Side-chain replacements in a nanobody designed against an ANR family transcriptional regulator

The target, an ANR family transcriptional regulator: MKKLESYRDFSQHAAEMERAGAWKQAESAWEKAATVARRRENQEWAENRRLFCAHYVRYPARRPEVNHG

The starting nanobody, numbered sequentially along its chain: EVQLVESGGGLVQAGDSLRLSCTASGRTSSIRLTAWFRQAPGKEREFVSVIFLGAGITDYADSVRGRFSISADSAKNTVYLQMNSLKPEDTAVYYCAVILAGDGPAYLGYDDIMHWGQGTQVTVSS

Structure prediction before any mutation:
């Protein structure tokens, strides 16, 4: 069983969720990344990304349409 | 602590432009984002625009997209809202608000951790 325990694990998962438009899941993953971050730069990056995701959770006025050809 | 002062409001005619300013003082290095909201008489306060200062990413409510532009001058601790092609429907008190680093847990929600300015009136006559 693969555990998400490091900043790298949580931040990679958060980025995947952002690309999928899963803003609430991305926000949660960035929160965990910020919690486990050892470096201040990583903590600040994750906190900023969490706020960005939280914006789209709270104000989902228009989201890009996903097109598959 | 942070203090916010909005300025630049006024009375204009439809089609005119205005530029609002939000100048911050105090713990300005902690500001993560700055947003503009507006409240028209008898209506609830609504989101207008946001700038995420770390990445420079911006967003807009659909009703103002393409007409309003948000920008920041970090040297002056000031965020601007350029409002073009104004309509009577844009009439409102405009508020700026910020979120600071280190305030409250992330789960408190967007509006619950914002610090608000006093507002500036914008009136657009037809």

All structures and outcomes here are inferred from computational predictions, not measured.

1. Problem: The starting nanobody is the first parent, meaning the best design so far. What does A55I+A106Y, in CDR2 and CDR3, do to it? Solution: The pair is computed to be favorable and is carried forward. Binder A55 has no stable contact, whereas isoleucine reaches target W45 and F52. Binder Y106 keeps alanine's contact with target E31 and adds R50. Covering aromatic surface with a larger hydrophobic side chain plausibly helps, though either replacement could be responsible.

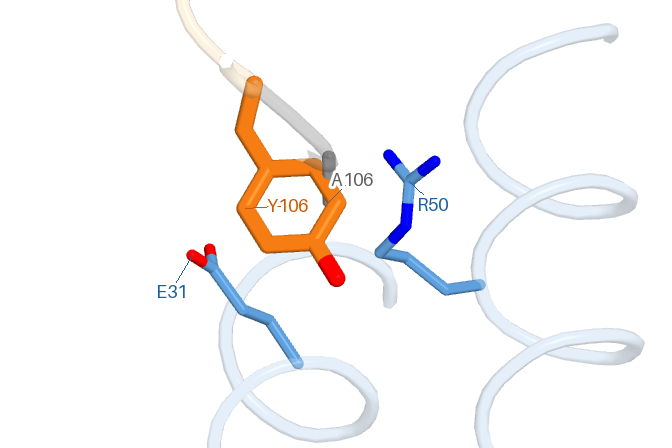
A106Y near target E31 and R50, with the old side chain gray, the new one orange and target residues blue. Only one of the repeated predictions is pictured each time, with dashes for its possible hydrogen bonds; the description keeps to bonds found in a majority of the models.

2. Problem: How does Y110D+D111Q, in CDR3, compare with the parent? Solution: It is computed to be strongly unfavorable, and no reliable binding arrangement emerges. In the parent, Y110 lies against target A54, H55, R58 and Y59 and hydrogen-bonds to H55. Binder D111 forms a salt bridge with target R58 and a hydrogen bond with Y59. Losing both the ring and the charge at 111 probably undermines this patch.

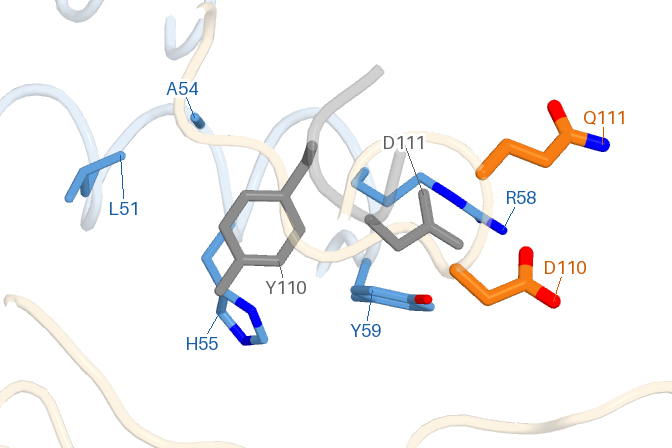
Y110D+D111Q overlaid on the parent's pose, with target L51, A54, H55, R58 and Y59.

3. Problem: What follows from I55S+P105G, in CDR2 and CDR3? Solution: The computed effect is very unfavorable, leaving the nanobody's placement uncertain. Small, polar serine is a poor substitute for isoleucine against target W45 and F52. Binder P105 has no lasting contact, but glycine could loosen its loop.

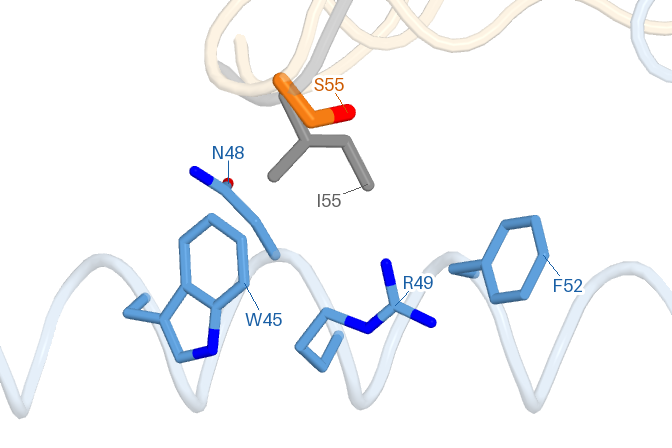
I55S superimposed on the parent's pose, beside target W45, N48, R49 and F52.

4. Problem: Does V50I+Y106A+Y107E, spanning CDR2 and CDR3, help or hurt? Solution: This step is computed to be favorable and becomes the parent. Binder I50 touches target H55, as valine did. Restoring binder A106 gives up target E31 and R50, so the tyrosine is dispensable here, and neither residue at 107 holds a contact. Binder D59 leaves target H55 to hydrogen-bond with Y56, while binder F52 loses target L51. These contacts do not clearly explain the gain.

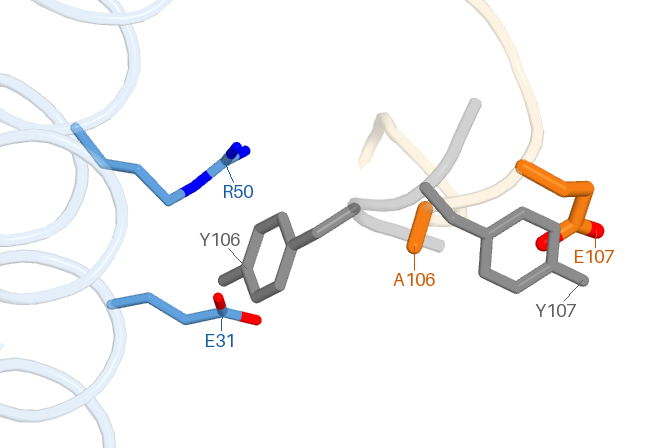
Y106A+Y107E, shown with target E31 and R50.

5. Problem: What is the effect of L108P+D111E within CDR3? Solution: It is computed to be markedly unfavorable. Binder E111 retains the salt bridge to target R58 and the hydrogen bond to Y59, and position 108 makes no consistent contact either way. Elsewhere, binder F37 loses target Y59, binder I50 loses target H55, and binder D59 switches its hydrogen bond from target Y56 to H55. New links form from binder R32 to target E44 and from the binder's G102 backbone to target E47. Proline or the longer acid may disturb the fit enough to outweigh them.

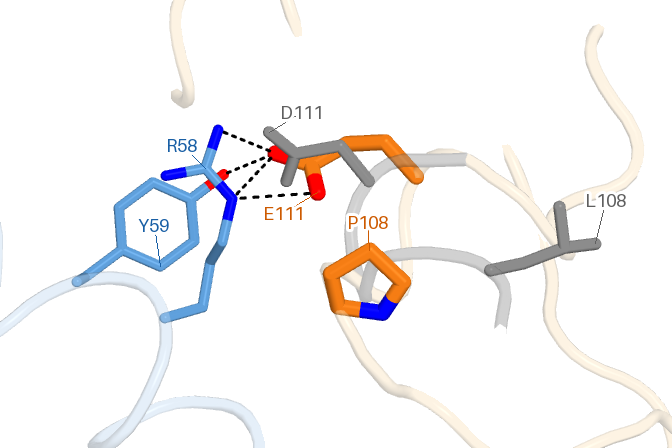
D111E+L108P, shown with target R58 and Y59.

6. Problem: How does the parent respond to I55A+I57F in CDR2? Solution: A large unfavorable change is computed, with no dependable pose. Parent I55 now touches target W45, R49 and F52, and parent I57 also meets target F52. Alanine likely uncovers this surface, but the starting design binds in the model with A55, so crowding by the new phenylalanine may contribute.

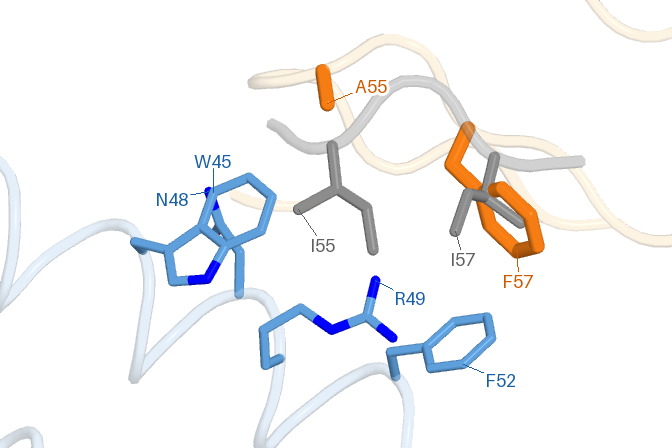
I55A+I57F beside target W45, N48, R49 and F52.

7. Problem: Where does I55P+Y110Q+D111Y, in CDR2 and CDR3, leave the design? Solution: The combination is computed to be highly unfavorable, and its docking is unresolved. Proline constrains the backbone beside target W45 and F52, glutamine removes the ring against target H55, and tyrosine cannot form a salt bridge with target R58. Any of these could account for the loss.

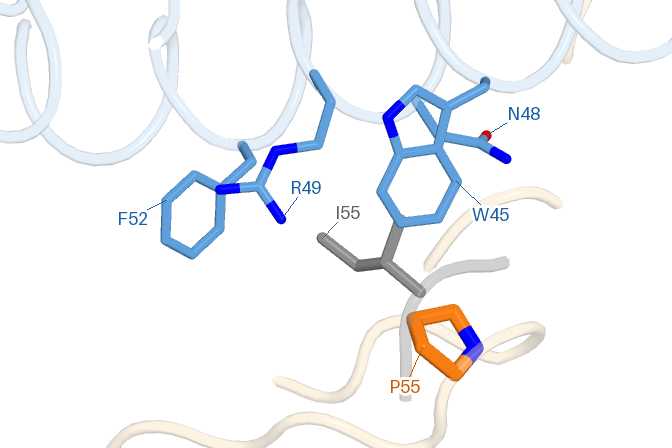
I55P laid onto the parent's pose, near target W45, N48, R49 and F52.

8. Problem: What happens with F52S in CDR2 and Y110W in CDR3? Solution: F52S+Y110W is computed to be very unfavorable and cannot be placed with confidence. Binder F52 rests on target F52 and H55 in the parent, and serine offers them little surface. Tryptophan keeps position 110 aromatic, but is bulkier and lacks tyrosine's hydroxyl. Both replacements may spoil the fit around target H55.

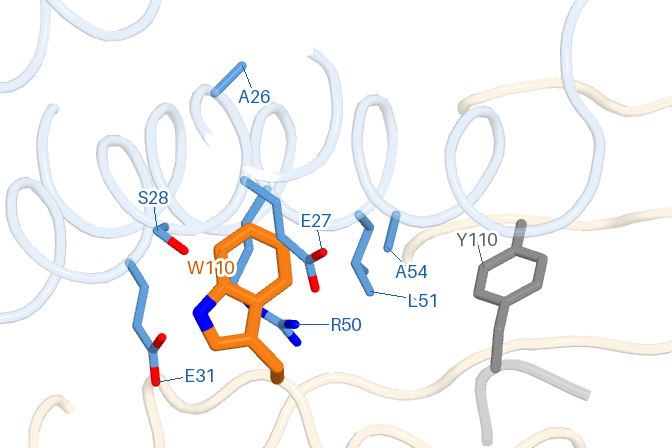
Y110W overlaid on the parent's pose, with target A26, E27, S28, E31, R50, L51 and A54.

9. Problem: How does G54S+Y110K+D111E, across CDR2 and CDR3, fare? Solution: Its computed effect is strongly unfavorable, without a trustworthy complex. Binder G54 only grazes target W45 and N48, where serine might lack room. Lysine trades a ring for a positive charge near target R58, which could repel it. Glutamate preserves the charge at 111, but was also part of the unfavorable step 5.

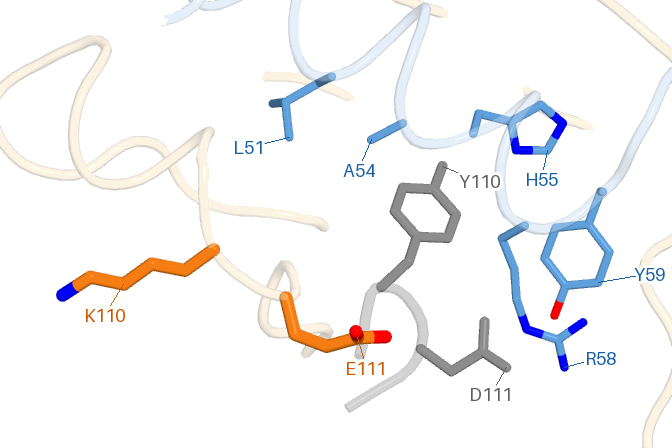
Y110K+D111E superimposed on the parent's pose, with target L51, A54, H55, R58 and Y59.

10. Problem: What does R32L in CDR1 do together with Y110L+D111P in CDR3? Solution: The set is computed to be sharply unfavorable, and the binding mode becomes uncertain. Binder R32 leans on target L51, a contact leucine might in principle supply. However, leucine at 110 cannot hydrogen-bond to target H55, and proline removes the acid facing target R58, so greater hydrophobicity apparently does not compensate.

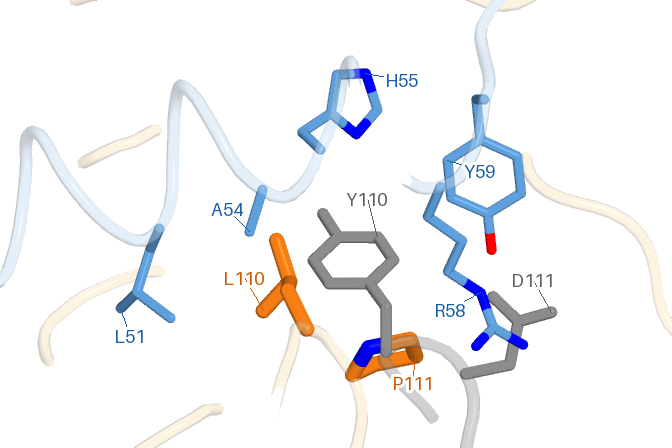
Y110L+D111P among target L51, A54, H55, R58 and Y59.

11. Problem: How does I50V+I55G+D59E, all in CDR2, compare? Solution: It too is computed to be very unfavorable, yielding no credible pose. Binder V50 touched target H55 in earlier parents, making it the least likely cause. Glycine leaves no side chain for target W45, R49 and F52, while glutamate may overshoot the hydrogen bond from binder D59 to target Y56.

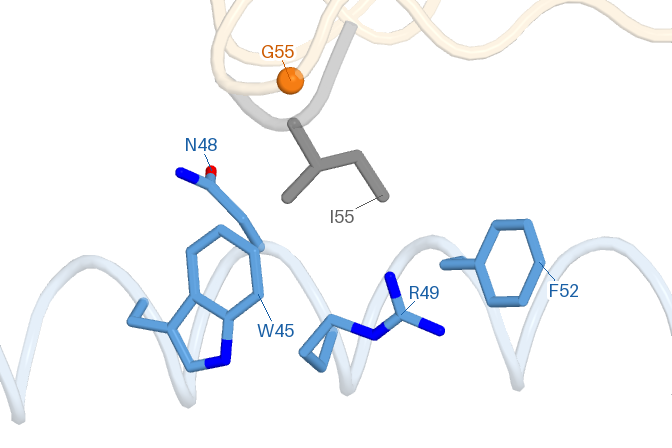
I55G laid onto the parent's pose, beside target W45, N48, R49 and F52.

12. Problem: What comes of I57L+Y110F, in CDR2 and CDR3? Solution: These conservative replacements are computed to be strongly unfavorable, with the placement left in doubt. Phenylalanine keeps the ring but lacks the hydroxyl that can bond to target H55. Leucine changes the branching of the side chain against target F52. Precise geometry seems to matter, although the two effects cannot be separated.

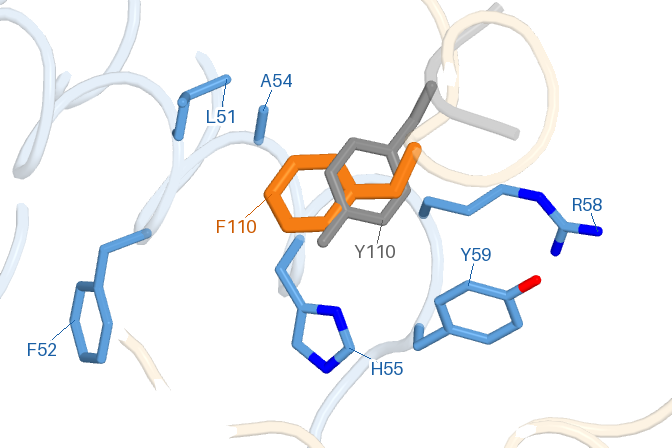
Y110F overlaid on the parent's pose, with target L51, F52, A54, H55, R58 and Y59.

13. Problem: Is I55Y+D59W in CDR2 a gain or a loss? Solution: The computed result is decidedly unfavorable, and no convincing complex forms. Tyrosine may be too large for the site at target W45, R49 and F52. Tryptophan replaces the small acid bonded to target Y56 with a bulky ring system, which could also crowd the interface.

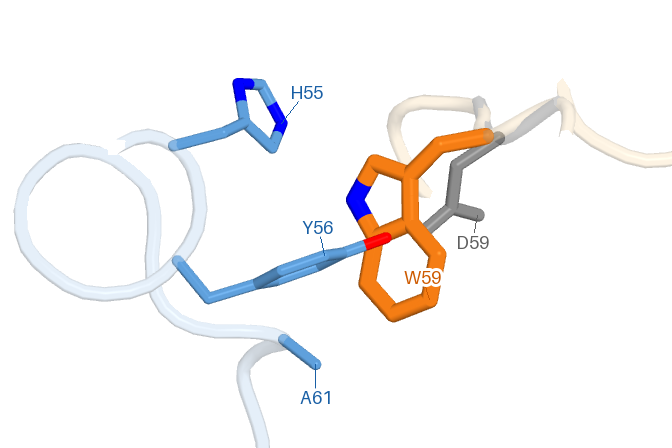
D59W superimposed on the parent's pose, near target H55, Y56 and A61.

14. Problem: What does I55L+P105A, in CDR2 and CDR3, change? Solution: The pair is computed to be favorable and becomes the parent. Binder L55 keeps isoleucine's contacts with target W45, R49 and F52 and also reaches N48, suggesting that its shape suits this stretch of helix. Position 105 has no persistent contact before or after, though releasing the proline could help indirectly.

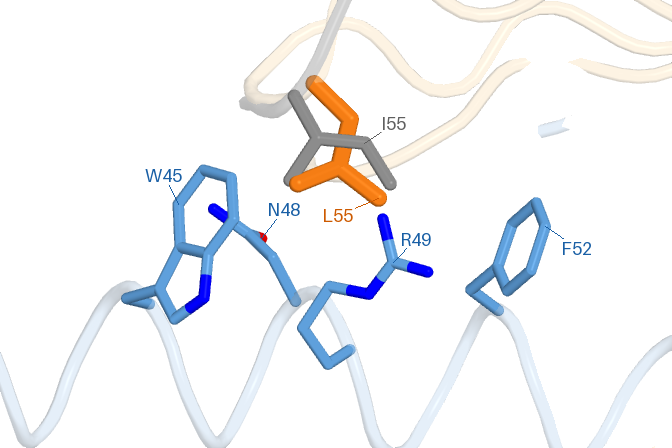
I55L beside target W45, N48, R49 and F52.

15. Problem: How does G104Q+Y110R in CDR3 affect this parent? Solution: The effect is computed to be heavily unfavorable, and the nanobody shifts position. Binder G104 had brushed target R50, but neither new residue holds a contact, so tyrosine's hold on target A54, H55, R58 and Y59 is gone. Binder D111 loses its bonds to target R58 and Y59, and binder F37 loses target Y59, while binder D59 gains target H55. Repulsion between the new arginine and target R58 is one possible cause.

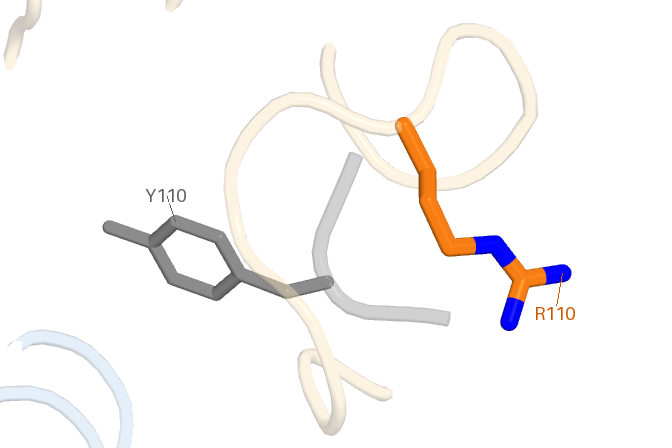
Y110R with the parent laid onto the new pose, where no target residue is close enough to be drawn.

16. Problem: What is the outcome of R32Q+D59E, in CDR1 and CDR2? Solution: A very unfavorable effect is computed, with no assured placement. Glutamine shortens and neutralizes the side chain lying on target L51, and glutamate lengthens the one bonded to target Y56. D59E also appears in step 11, hinting that length matters there, but neither step isolates it.

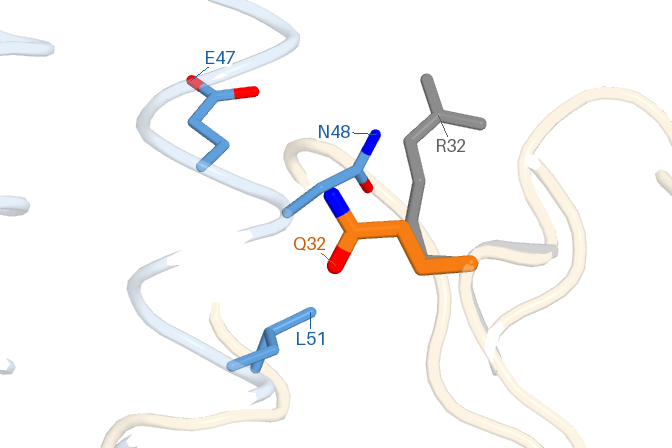
R32Q overlaid on the parent's pose, with target E47, N48 and L51.

17. Problem: How does F52N+Y110R, in CDR2 and CDR3, perform? Solution: It is computed to be strongly unfavorable and gives no reliable pose. Asparagine removes the ring against target F52 and H55, and arginine removes the one against target A54, H55, R58 and Y59. Polar side chains probably cannot replace this aromatic packing.

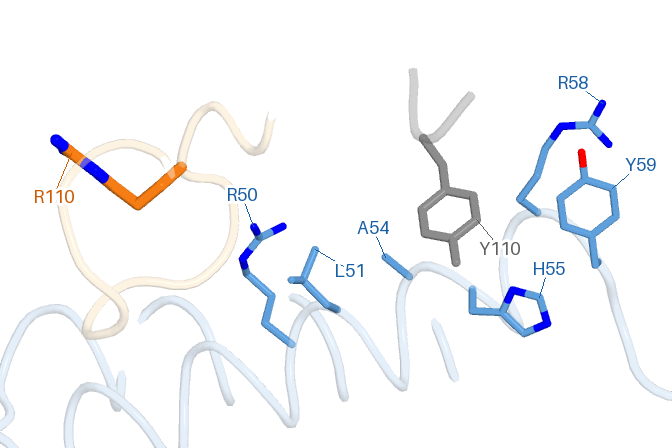
Y110R superimposed on the parent's pose, with target R50, L51, A54, H55, R58 and Y59.

The best design comes from step 14 and differs from the start by V50I+A55L+P105A+Y107E. Its modelled interface is confident, and it is computed to be far more favorable than the starting design.

Its sequence: EVQLVESGGGLVQAGDSLRLSCTASGRTSSIRLTAWFRQAPGKEREFVSIIFLGLGITDYADSVRGRFSISADSAKNTVYLQMNSLKPEDTAVYYCAVILAGDGAAELGYDDIMHWGQGTQVTVSS

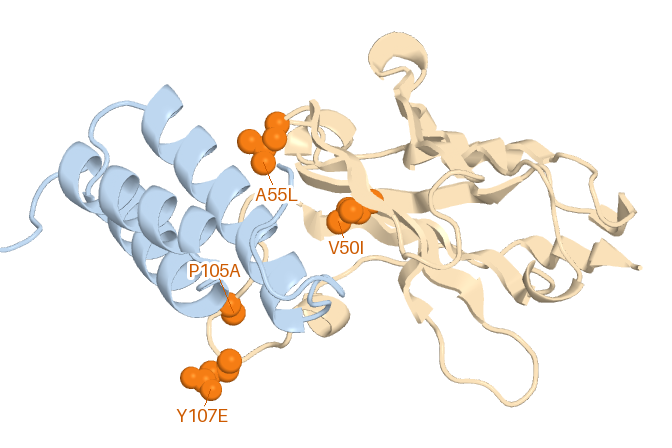
The final complex, with the target pale blue, the binder pale orange and side chains that differ from the start as orange spheres.

The predictions favor a binder that covers the target's largely helical surface from W45 to Y59 with closely fitting hydrophobic and aromatic side chains. Binder position 55 suits a medium aliphatic residue, with leucine in the best design, against target W45, N48, R49 and F52. Binder F52 and I57 cover target F52, binder F47, I50 and F52 meet target H55, and binder R32 and I99 lie on target L51. Binder F37 and F47 contact target Y59.

The predictions also favor keeping binder Y110, with both its ring and its hydroxyl, at target H55, along with short acids: D111 for target R58 and Y59, and D59 for target Y56. Binder positions 105 to 107 accept changes and make no steady contact in the best design.

The changes to avoid are any replacement of binder Y110, longer or uncharged residues at 59 and 111, small polar residues at 52, and very small, proline or aromatic residues at 55. Replacing binder R32 or I57 also accompanies large predicted losses. Every step combines replacements, so these preferences remain inferences about each position.